Scientist: The target is a DUF1801 domain-containing protein from Phnomibacter: MAKPNKTSPNSADPMAFLQAAATAAQLPDCLQIAQLLQEATGHPPRMWGDAIVGFGQYHYKYESGREADFMLVGFAPRKSGISLYIYAHIPANEALLRQLGKYKMGRSCITIQQLQHINTVVMQQIAQQTMAHLQAKWPNPGT

The starting minibinder is: GLTKEQKKLVQKFLYELPYGTPDDMGFEELVAVGAQINKDGPYSSEEFKEMMRKNRKEVEKLVEEYKKMQ

Every structure and outcome we discuss is predicted, not measured.

The first trial is M69S, at a binder loop residue resting against target G106 and R107. Tell me whether it affects binding.

Colleague: It doesn't appear to in the prediction, so the starting design remains our baseline. Serine loses G106 but still touches R107, suggesting that methionine's extra length adds little.

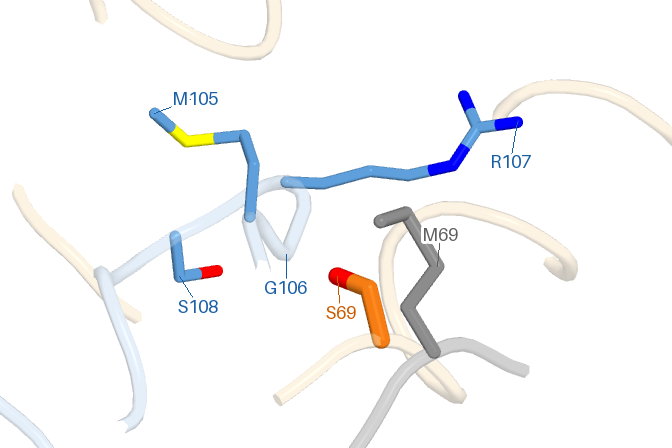
M69S beside target M105, G106, R107 and S108, with the old side chain gray, the new one orange and target residues blue. Here and below, any dashes link polar atoms that lie close in one sampled model; some don't hold up in repeat predictions, and the text doesn't count them.

Scientist: Binder loop residues L17 and M25 touch target Y62 and R66 respectively, while binder D23 forms a salt bridge with target R107. Will the target be bound less tightly after L17M, D23P and M25K together?

Colleague: Yes, far less tightly, by prediction. The binder can't be placed reliably. Removing an acid and adding a lysine near arginines could both hurt, but this trial can't separate the mutations.

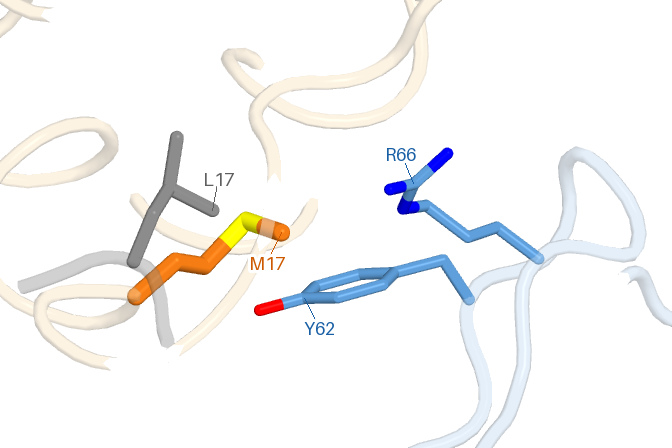
L17M with target Y62 and R66.

Scientist: How would M25Q alone, at that contact with target R66, change the interaction?

Colleague: It would be expected to weaken it greatly. Again no dependable pose emerges. Polar glutamine may be a poor substitute for methionine against arginine's hydrocarbon stem.

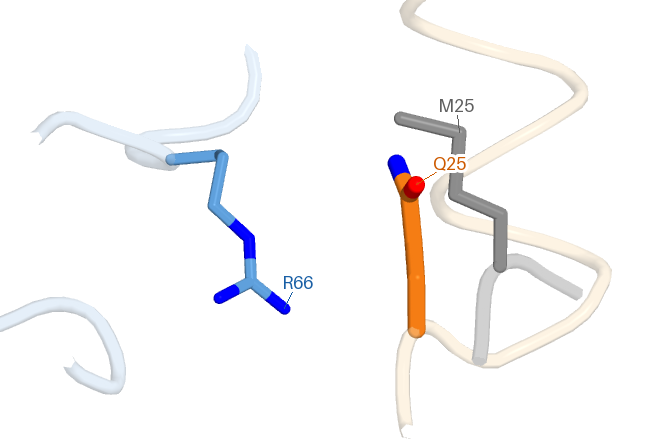
M25Q with target R66.

Scientist: Y15, in the binder's first helix, only grazes target S108. Tell me whether Y15F affects binding.

Colleague: It seems to: predicted binding improves, and this becomes the baseline. Phenylalanine settles against target H89 and S108, and binder K67 gains a backbone hydrogen bond to target R107. Shedding the hydroxyl probably lets the ring fit more closely.

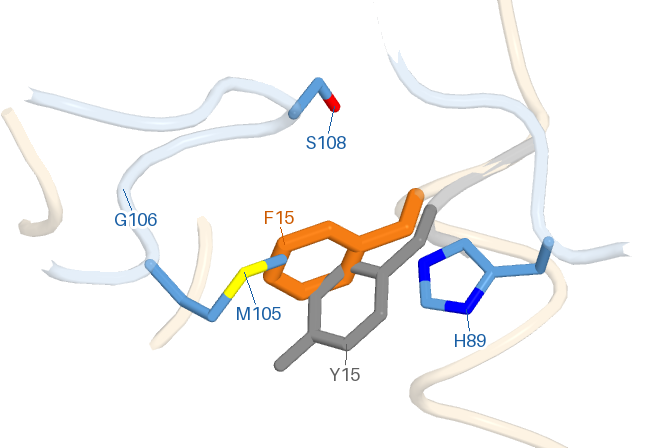
Y15F among target H89, M105, G106 and S108.

Scientist: K12, on the same helix, lies against target H89. Will the target be bound less tightly after K12I?

Colleague: No, more tightly in the model, so I12 is kept. It still touches H89, and binder T21 now meets target R66. An uncharged, hydrophobic side chain may suit the histidine ring better.

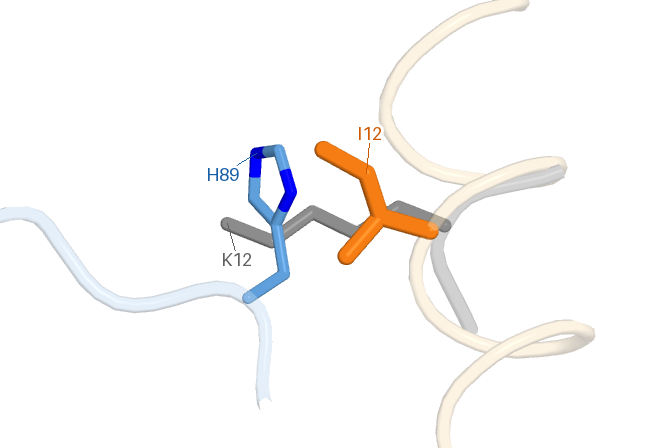
K12I beside target H89.

Scientist: On this baseline, how would M25Q change the interaction, given methionine's contact with target R66?

Colleague: It would again weaken it sharply, with no trustworthy pose predicted. The improvements in the first helix apparently can't compensate for losing this methionine.

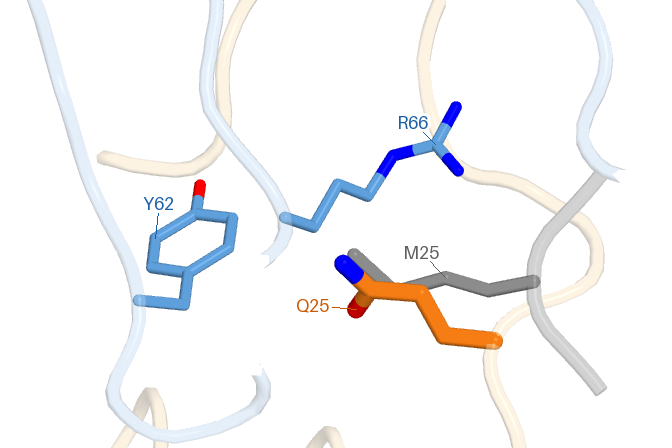
M25Q with target Y62 and R66.

Scientist: Binder F15 now touches target Y87, M105, S108 and C109, and its backbone hydrogen-bonds to S108. Tell me whether F15Y affects binding.

Colleague: It seems to: modelled binding weakens. Tyrosine keeps the backbone bond but rests against target H89 instead, and binder T21 loses target R66. This supports the idea that the hydroxyl fits poorly here.

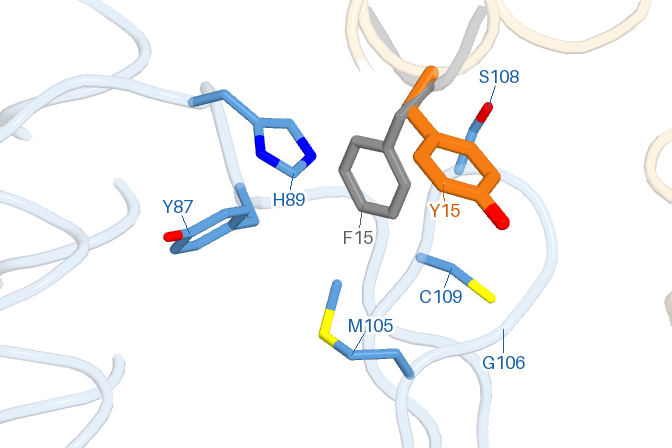
F15Y among target Y87, H89, M105, S108 and C109.

Scientist: K67, in the binder's third helix, hydrogen-bonds through its backbone to target R107. Will the target be bound less tightly after K67R?

Colleague: No, about equally tightly, as computed, and the baseline keeps lysine. The bond persists, as seems reasonable when one long, positive side chain replaces another.

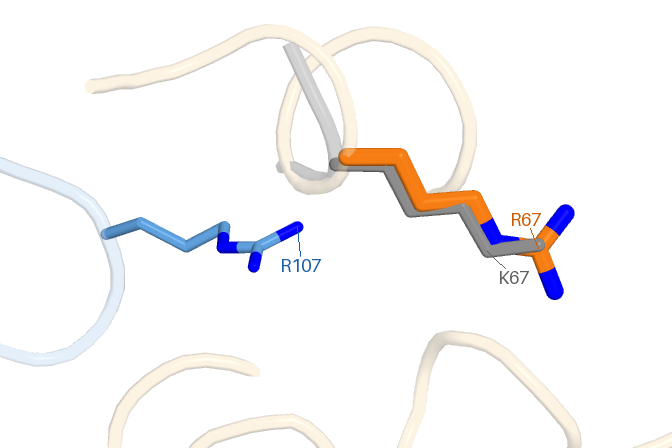
K67R beside target R107.

Scientist: Binder loop residue P18 nestles against target Y60 and F70. How would P18V change the interaction?

Colleague: The prediction is that it would weaken it greatly. Valine keeps both contacts and adds a backbone hydrogen bond to target Y62. Yet binder F15 loses target Y87, M105 and its bond to S108, even as it and binder Y19 find other contacts. Proline's rigidity may hold this stretch in position.

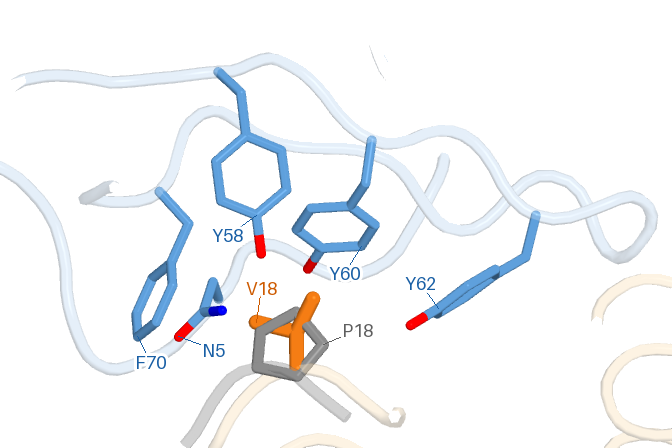
P18V among target Y58, Y60, Y62 and F70.

Scientist: Binder F13, in the first helix, has no steady target contact, and loop residue D24 pairs with target R66. Binder Q36, in the second helix, touches target Y62 and E63 and hydrogen-bonds to E63's backbone. Tell me whether F13M, D24E and Q36E together affect binding.

Colleague: They seem to: predicted binding improves, and all three join the baseline. M13 still lacks a steady contact. E24 keeps the salt bridge and adds a backbone hydrogen bond to R66, while E36 keeps its contacts despite the like charge of E63. Binder F15 gains target H89, and binder E16 gains contact with target A88 and a hydrogen bond to H89. The added bonds may explain it, but no single mutation can be credited.

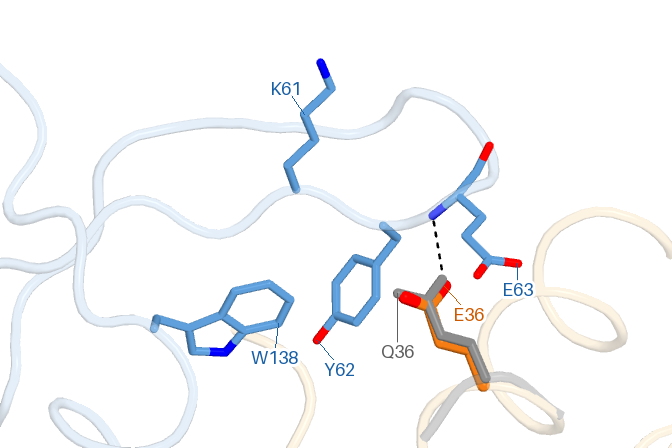
Q36E with target K61, Y62, E63 and W138.

Scientist: Binder loop residue T21 now just brushes target N5 and Y60. Binder N38, in the second helix, has no steady contact, and K67 has its backbone bond to target R107. Will the target be bound less tightly after T21A, N38F and K67L?

Colleague: Yes, less tightly, by prediction. A21 skims target N5 and R66, F38 finds no lasting partner, and L67 keeps the bond. Binder Y19 and Y66 gain contacts, but F15 and E16 lose those they just acquired. That loss may be the cost, though which mutation causes it is unclear.

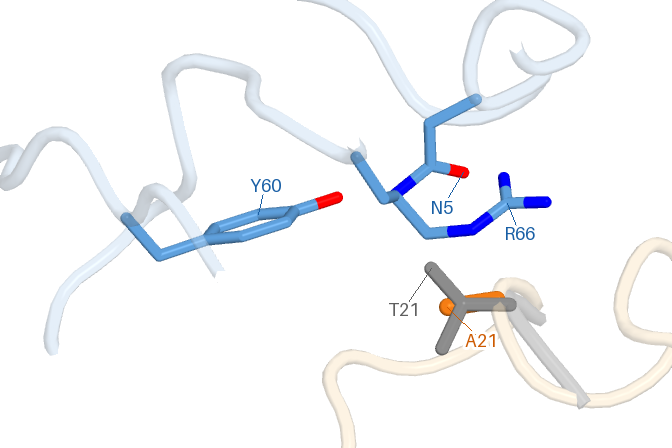
T21A with target N5, Y60 and R66.

Scientist: How would I12K, T21M and Q70D change the interaction? Binder I12 touches target H89, and T21 is barely engaged. The binder's terminal Q70 touches and hydrogen-bonds to target S80, and pairs backbone to backbone with target R107.

Colleague: They would be expected to weaken it severely. K12 loses H89, while M21 reaches target Y60, Y62 and R66. D70 touches R107 and bonds to its backbone but gives up S80, and binder E16 loses its hydrogen bonds to H89. Undoing the favorable K12I plausibly contributes, though it isn't isolated here.

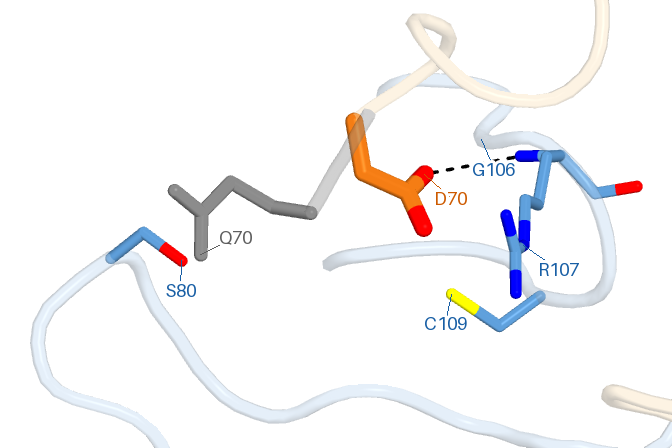
Q70D with target S80, G106, R107 and C109.

Scientist: V33, in the binder's second helix, sits against target Y62. Tell me whether V33R affects binding.

Colleague: It seems to: computed binding weakens drastically, and the binder's placement becomes uncertain. Arginine is probably too large for valine's spot, and could be repelled by target R66.

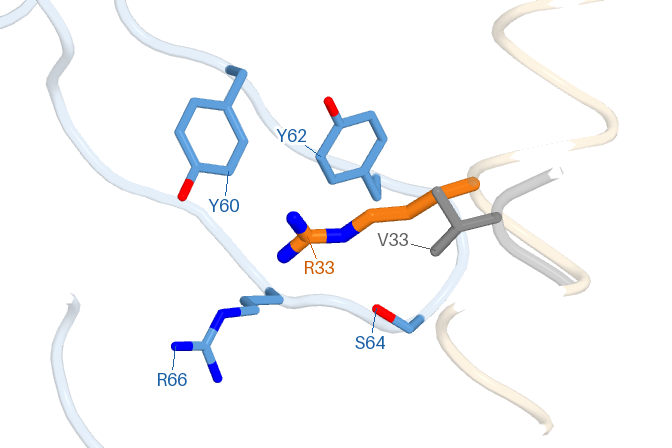
V33R among target Y60, Y62, S64 and R66.

Scientist: Will the target be bound less tightly after K67L alone, where the binder's backbone bonds to target R107?

Colleague: Yes, far less tightly in the model. L67 has no steady contact. Binder E16 and E65 gain salt bridges to target K137 and R107, but F15 loses its bond to target S108, and E16 its bond to the backbone of target H89. The binder may shift without a long, positive side chain here. The contacts don't clearly explain why the earlier combination containing K67L suffers less.

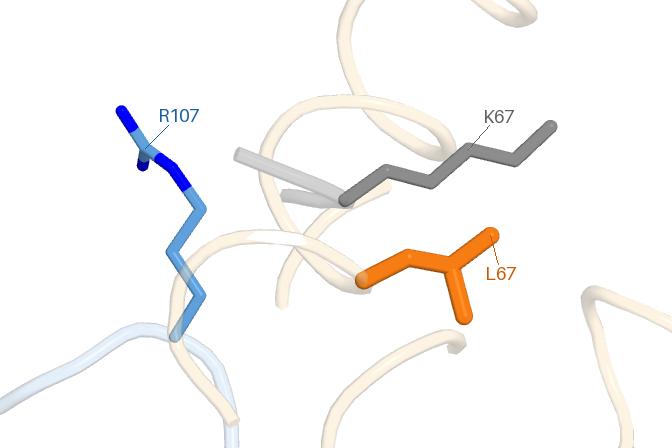
K67L beside target R107.

Scientist: How would T21A alone change the interaction, given threonine's faint contact with target N5 and Y60?

Colleague: It would weaken it, according to the prediction. Alanine only grazes target R66, and the contacts don't explain the decline.

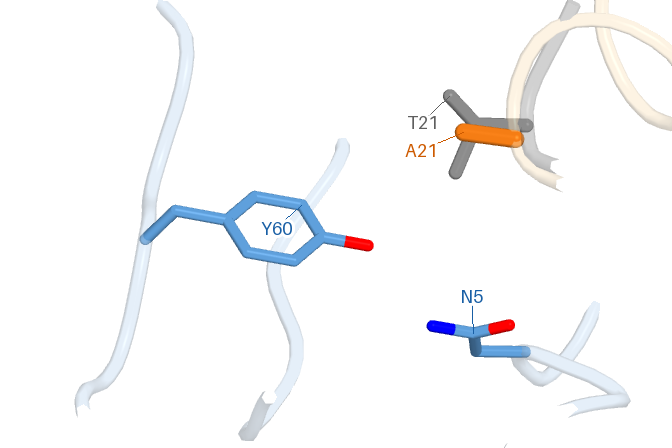
T21A with target N5 and Y60.

Scientist: E16, in the binder's first helix, touches target A88 and H89, hydrogen-bonding to both the histidine's side chain and its backbone. Tell me whether E16W affects binding.

Colleague: It seems to: predicted binding weakens. Tryptophan lies against target L134 and K137 instead, and binder F15 loses H89. The new packing apparently doesn't repay the lost hydrogen bonds.

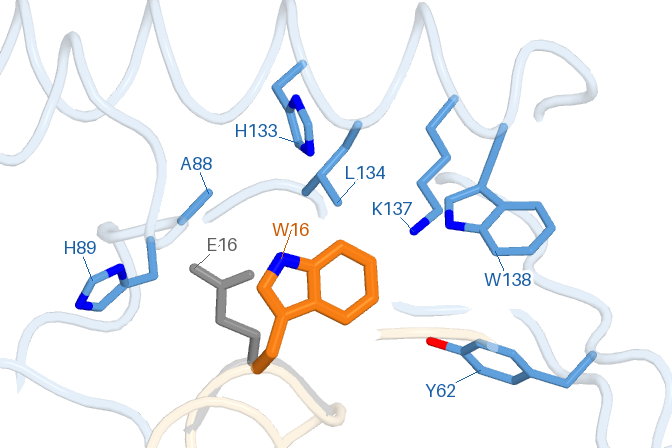
E16W with target A88, H89, L134 and K137.

Scientist: Will the target be bound less tightly after E16G, at that same contact with target A88 and H89?

Colleague: Yes, less tightly, as modelled. Glycine makes no lasting contact, and binder F15 again loses H89. Since both a larger and a smaller residue fall short, glutamate's hydrogen bonding probably matters more than its size.

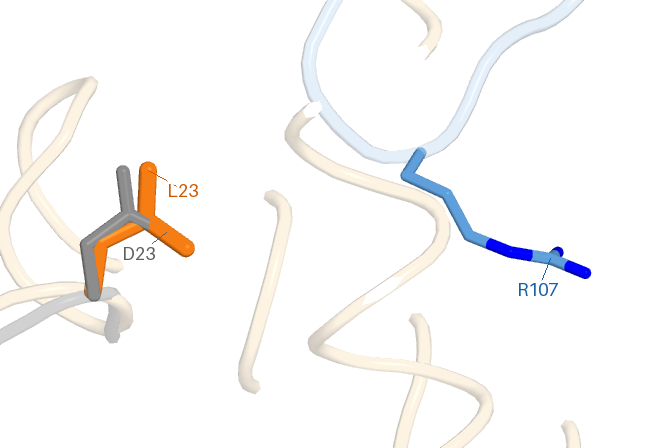
E16G beside target A88 and H89.

Scientist: How would D23L change the interaction, at the binder loop's salt bridge with target R107?

Colleague: It would be expected to weaken it greatly. Leucine has no steady partner. Despite new contacts elsewhere, binder F15 loses its bond to target S108, and E16 its bond to the backbone of target H89. The charge pair likely anchors the loop.

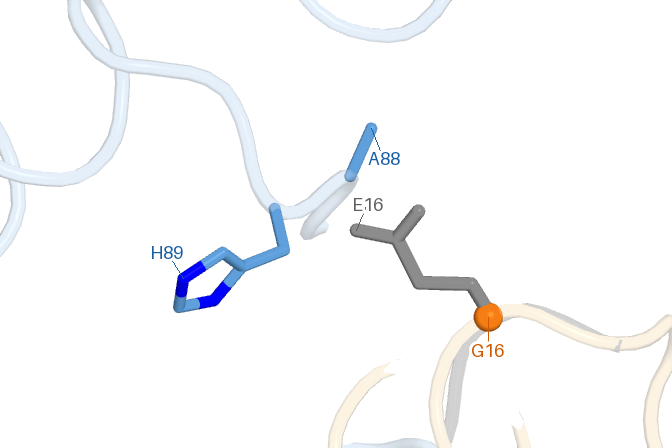
D23L beside target R107.

Scientist: Which design is best overall?

Colleague: The baseline carrying K12I, F13M, Y15F, D24E and Q36E. It is predicted to bind far better than the start, with a confidently modelled interface: GLTKEQKKLVQIMLFELPYGTPDEMGFEELVAVGAEINKDGPYSSEEFKEMMRKNRKEVEKLVEEYKKMQ

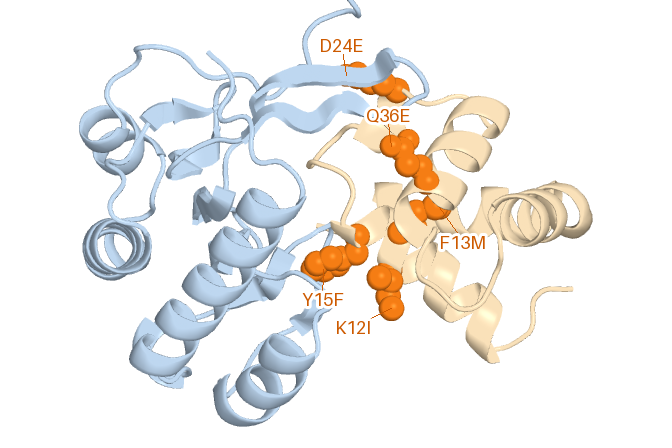
The final complex, with the target pale blue, the binder pale orange and side chains that differ from the start as orange spheres.

Scientist: What does this target want from a binder?

Colleague: Around target H89 and S108, the predictions favor hydrophobic binder residues I12 and F15, with E16 supplying hydrogen bonds. The target's aromatic Y60, Y62 and F70 suit the binder's rigid P18 and compact V33. Target R107 and R66 pair with binder acids at 23, 24 and 29, with M25 alongside. The predictions also favor threonine over alanine at binder position 21 and lysine or arginine at 67, while 69 tolerates serine.

They disfavor a ring hydroxyl at 15, tryptophan or glycine at 16, valine at 18, glutamine at 25, arginine at 33, and leucine at 23 or 67.